# Nanobody design against L-2-amino-thiazoline-4-carboxylic acid hydrolase

The target is L-2-amino-thiazoline-4-carboxylic acid hydrolase: MTDPAVRAENLSQELDFAFRNRADLYRLFLDELTAELGAERAEAIMIRTIEQRGREVAAAAFADFGPNDAPAIGEAFLAVSPDGGRMYPTDVERSEHRIAFKVKRCPLKDAWVEAGVGEEKLATLCRIAGAFDRGLFEATGVRFDNVTWTPGHGSGCCHIALTNRDAA

Starting nanobody, numbered sequentially along the chain: QVQLVESGGGVVQPGRSLRLSCAASGFTYRNYMEGWYRQAPGKQRELVAYIISTSGIIRYADSVKGRFTISRDNSKNTMYLQMNSLKPEDTAVYYCARKVLTPEGIRYWGQGTQVTVSS

All structures and binding effects here are computed estimates that only experiments could confirm.

## Design 1

Q: True or false: relative to the starting nanobody, the CDR1 swap N31L would favor binding.

A: False; it is predicted to disfavor binding strongly. Binder N31 rests against target A79 and hydrogen-bonds to its backbone. A leucine side chain cannot make that bond, a possible cause, though no reliable model of this complex emerges. The start remains the parent, meaning the best design so far.

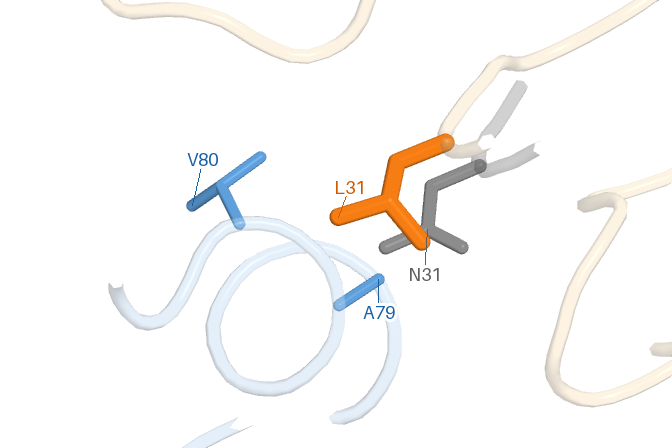
N31L near target A79 and V80, with the old side chain gray, the new one orange and target residues blue. Each close-up shows one of several predicted models, with close polar atoms joined by dashes; the discussion ignores those that don't recur across predictions.

## Design 2

Q: Is the CDR2 variant T54N predicted to strengthen or weaken binding?

A: Neither; predicted binding stays about the same. Binder T54 only grazes target E75 and A79, whereas asparagine hydrogen-bonds to the E75 backbone. Binder N31 meanwhile loses its bond to target A79, so the changes may cancel. The swap is not kept.

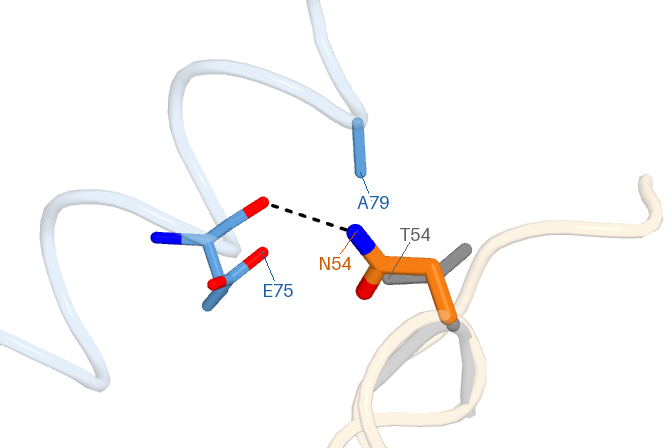
T54N beside target E75 and A79.

## Design 3

Q: Predict the direction in which I106K, in CDR3, shifts affinity.

A: Upward; predicted affinity rises, and this becomes the parent. Neither isoleucine nor lysine touches the target consistently, so the contacts do not explain the gain.

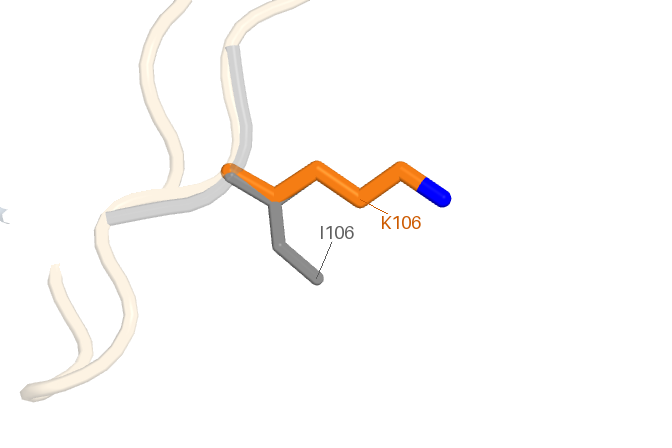
I106K, with no target residue near enough to draw.

## Design 4

Q: True or false: relative to the parent, T54W in CDR2 would favor binding.

A: False; computed binding is much weaker, and the parent stays. Tryptophan replaces threonine's glancing touch with packing against target E75, A76 and A79. However, binder N31 loses its hydrogen bond to target A79, and binder I57 leaves target E75. Since T54N loses the same bond harmlessly, the ring's bulk is the likelier problem.

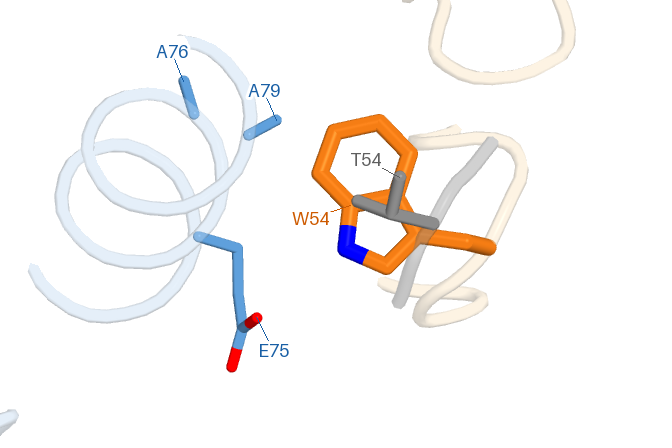
T54W with target E75, A76 and A79.

## Design 5

Q: Is the CDR2 variant I57L predicted to strengthen or weaken binding?

A: It is predicted to strengthen it, and the swap is kept. Leucine retains isoleucine's contacts with target P71 and A72 but gives up E75. Binder T54 settles against target A79, while binder I52 leaves target F65. Leucine's different branching may fit this small nonpolar patch better.

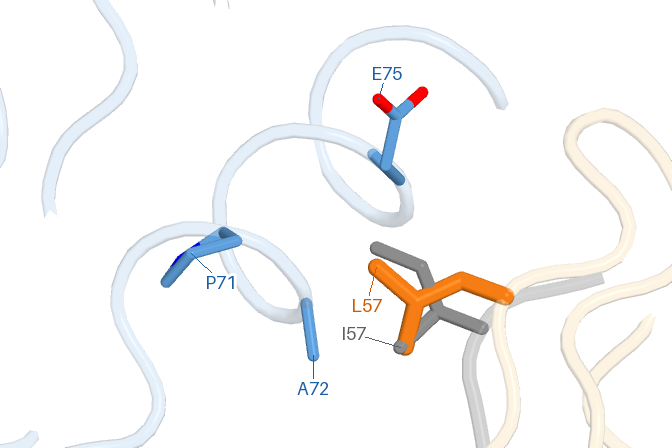
I57L with target P71, A72 and E75.

## Design 6

Q: Predict the direction in which S55K, in CDR2, shifts affinity.

A: Downward; expected affinity drops sharply, so serine stays. Both side chains lie against target E75, but lysine also comes close to the positive target R94, suggesting repulsion. Binder I52 regains target F65, while binder T54 and L101 lose target A79 and A76, respectively.

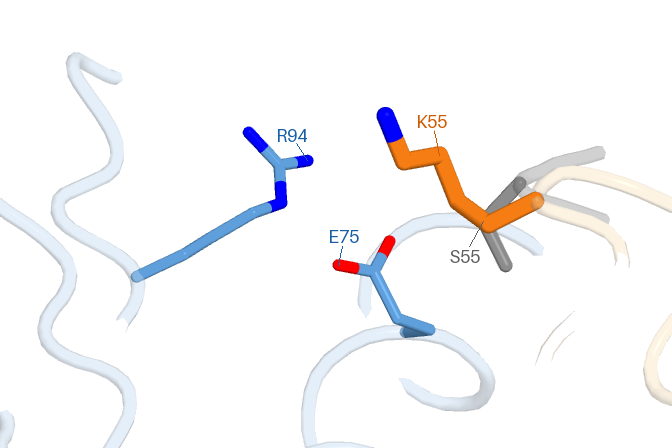
S55K with target E75 and R94.

## Design 7

Q: True or false: Y50M in CDR2 together with P103W in CDR3 would favor binding.

A: False; the pair is predicted to disfavor binding and is dropped. Methionine keeps tyrosine's contact with target F65 but loses A72. Tryptophan keeps proline's contacts with target V57 and V80 and adds F62, F77 and F132. Binder K99 and L101 lose their packing against target A61 and A76, respectively. Broader hydrophobic contact at one site guarantees no overall gain, though neither swap can be blamed alone.

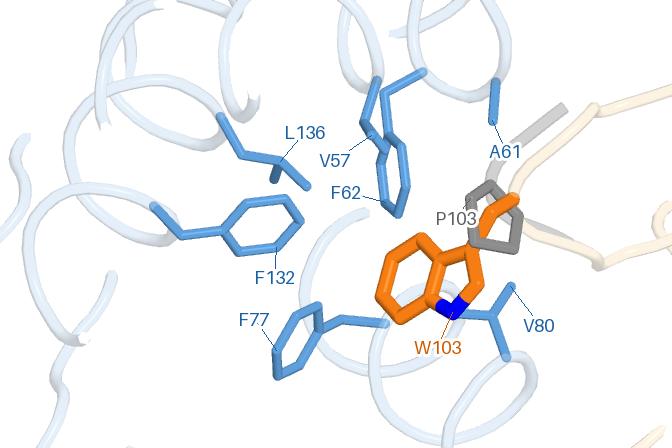
P103W among target V57, A61, F62, F77, V80, F132 and L136.

## Design 8

Q: Is the CDR3 variant T102V predicted to strengthen or weaken binding?

A: It is predicted to weaken it greatly, so threonine stays. Either residue merely brushes target A61 and V80. Yet binder P103 loses target V57 and V80, and binder L101 loses target A76, while binder E104 gains a salt bridge to target R53. Valine has a methyl in place of threonine's hydroxyl, so that hydroxyl may help shape the loop.

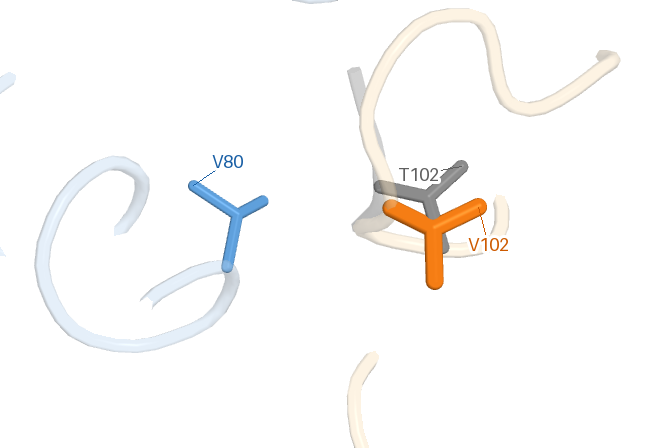
T102V near target V80.

## Design 9

Q: Predict the direction in which R30S and M33F, both in CDR1, shift affinity.

A: Upward; modelled affinity rises, and both swaps join the parent. Binder position 30 has no lasting target contact before or after. Phenylalanine, like methionine, lies against target D64 and F65. Binder R59 loses its packing and salt bridge with target D69, and binder L101 loses target A76. An aromatic partner may suit target F65, but this design cannot separate the two swaps.

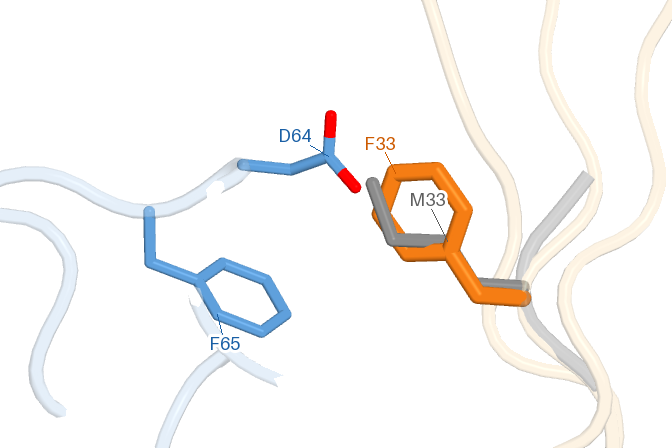
M33F with target D64 and F65.

## Design 10

Q: True or false: relative to the parent, L57R in CDR2 would favor binding.

A: False; predicted binding is far weaker, and leucine stays. Arginine still meets target P71 and A72, and binder N31, I52 and R59 even gain contacts with target A79, F65 and the N68 backbone, respectively. Placing a charge against a nonpolar patch plausibly costs more than these repay.

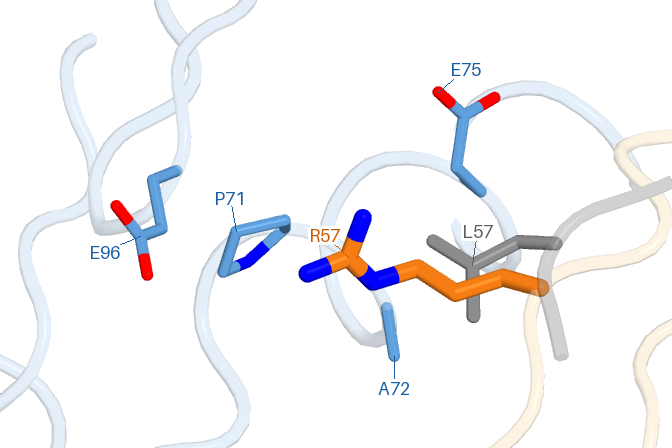
L57R with target P71, A72, E75 and E96.

## Design 11

Q: Is the CDR1 variant F33R predicted to strengthen or weaken binding?

A: It is predicted to weaken it markedly, and phenylalanine stays. Arginine keeps target F65 but loses D64, forming no salt bridge there despite the opposite charge. Binder R59 and L101 regain target D69 and A76, respectively, without rescuing the design. The site appears to prefer a nonpolar side chain.

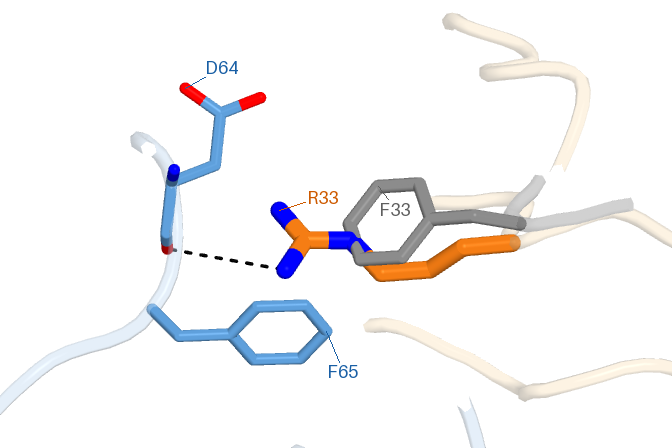
F33R with target D64 and F65.

## Design 12

Q: Predict the direction in which E104A, in CDR3, shifts affinity.

A: Downward; computed affinity drops, so glutamate stays. Both residues only skim target A60, and binder R59 recovers its salt bridge to target D69. These contacts leave the decline unexplained.

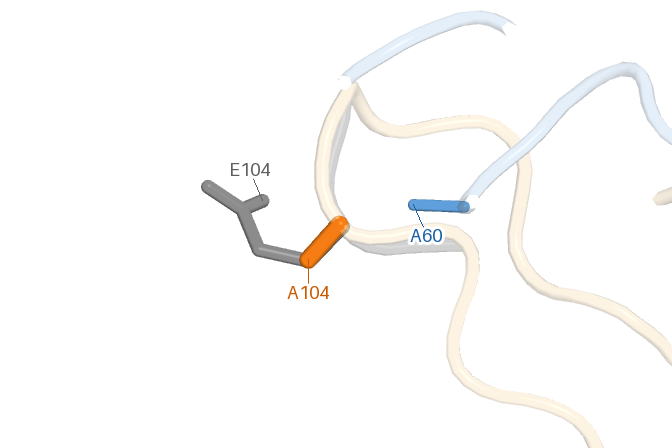
E104A near target A60.

## Design 13

Q: True or false: F33M in CDR1 together with T54F in CDR2 would favor binding.

A: False; the pair is expected to disfavor binding strongly and is discarded. Methionine keeps the contacts with target D64 and F65, while F54 adds target E75 to threonine's contact with A79. Binder N31, Y37 and R59 gain contacts with target A79, D64 and D69, respectively. The result echoes T54W, but undoing M33F could also contribute.

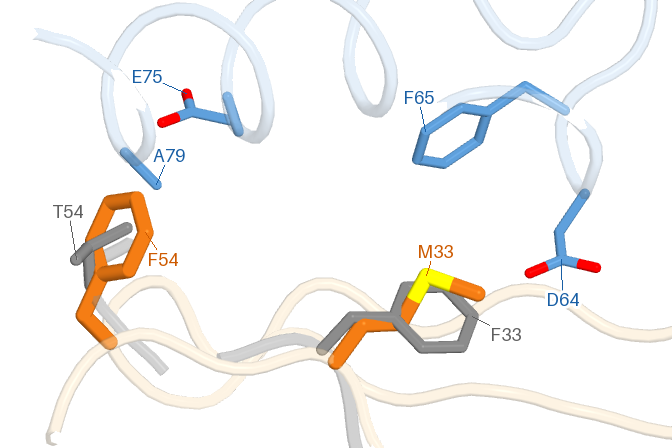
F33M and T54F with target D64, F65, E75 and A79.

## Design 14

Q: Is the variant with T54Y in CDR2 and K99Y in CDR3 predicted to strengthen or weaken binding?

A: It is predicted to weaken it severely, and neither swap is kept. In the parent, T54 touches target A79, while K99 lies against target A61, hydrogen-bonds to its backbone and salt-bridges target D64. The variant cannot be placed reliably on the target. Lost charge, added bulk or both may be responsible.

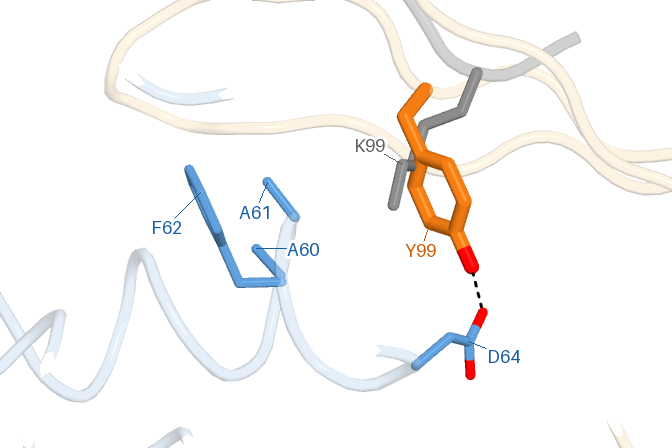
K99Y with target A60, A61, F62 and D64.

## Design 15

Q: Predict the direction in which R59F, in CDR2, shifts affinity.

A: Downward; predicted affinity falls steeply, so arginine stays. Arginine only grazes target P71 in the parent, and phenylalanine only grazes target D69. Binder P103 loses target V80, hinting at a shifted fit, but the local contacts explain little.

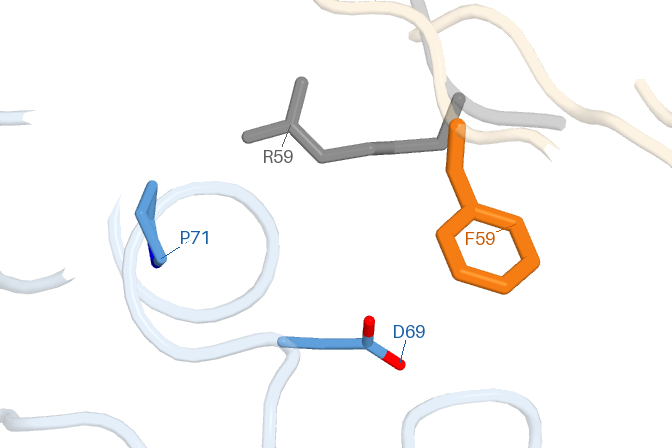
R59F near target D69 and P71.

## Design 16

Q: True or false: relative to the parent, R107F in CDR3 would favor binding.

A: False; modelled binding is much weaker, and the parent stands. Arginine forms a salt bridge with target D64, which phenylalanine hardly reaches. Losing that charge pairing is the likely cause.

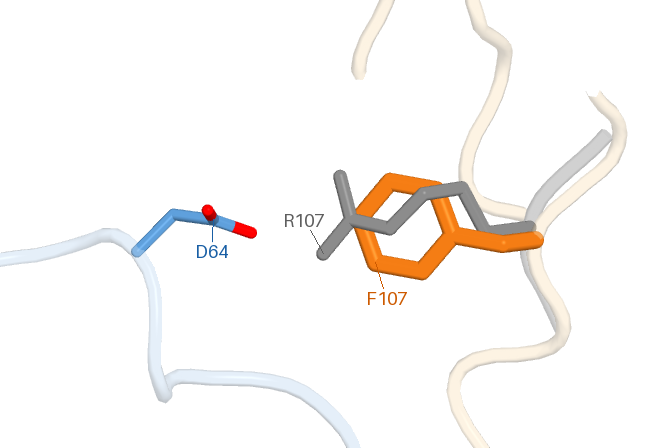
R107F near target D64.

## What this target wants

The best design carries R30S, M33F, I57L and I106K, and is predicted to bind far better than the start, with a confidently modelled interface.

Final sequence: QVQLVESGGGVVQPGRSLRLSCAASGFTYSNYFEGWYRQAPGKQRELVAYIISTSGLIRYADSVKGRFTISRDNSKNTMYLQMNSLKPEDTAVYYCARKVLTPEGKRYWGQGTQVTVSS

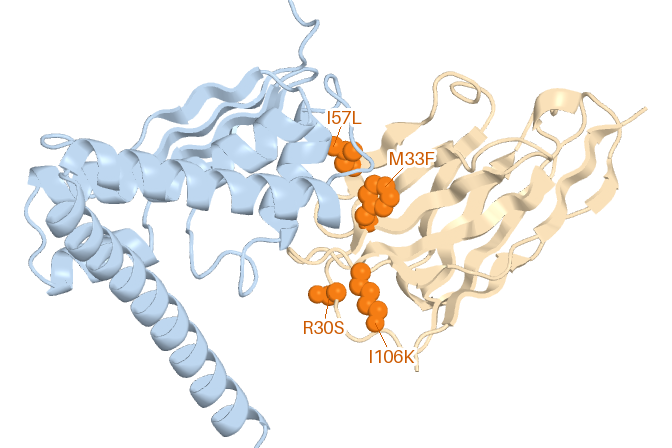
The final complex, with the target pale blue, the binder pale orange and side chains that differ from the start as orange spheres.

The predictions favor polar partners around target D64: salt bridges from binder K99 and R107, and a hydrogen bond from framework Y37. Binder N31 and K99 also hydrogen-bond to the target backbone at A79 and A61.

They favor hydrophobic packing alongside: binder F33 and Y50 on target F65, binder I52 and L57 around target A72, binder L101 on target A79, and binder P103 on target V57 and V80. Binder positions 54 and 55 fare best with small, neutral, polar side chains. Binder R59, T102, E104 and K106 are preferred despite little direct contact.

They disfavor aromatic bulk at binder position 54, positive charge at 33, 55 or 57, and nonpolar replacements for N31, T102 or R107. Extra contacts alone are a poor guide to predicted affinity.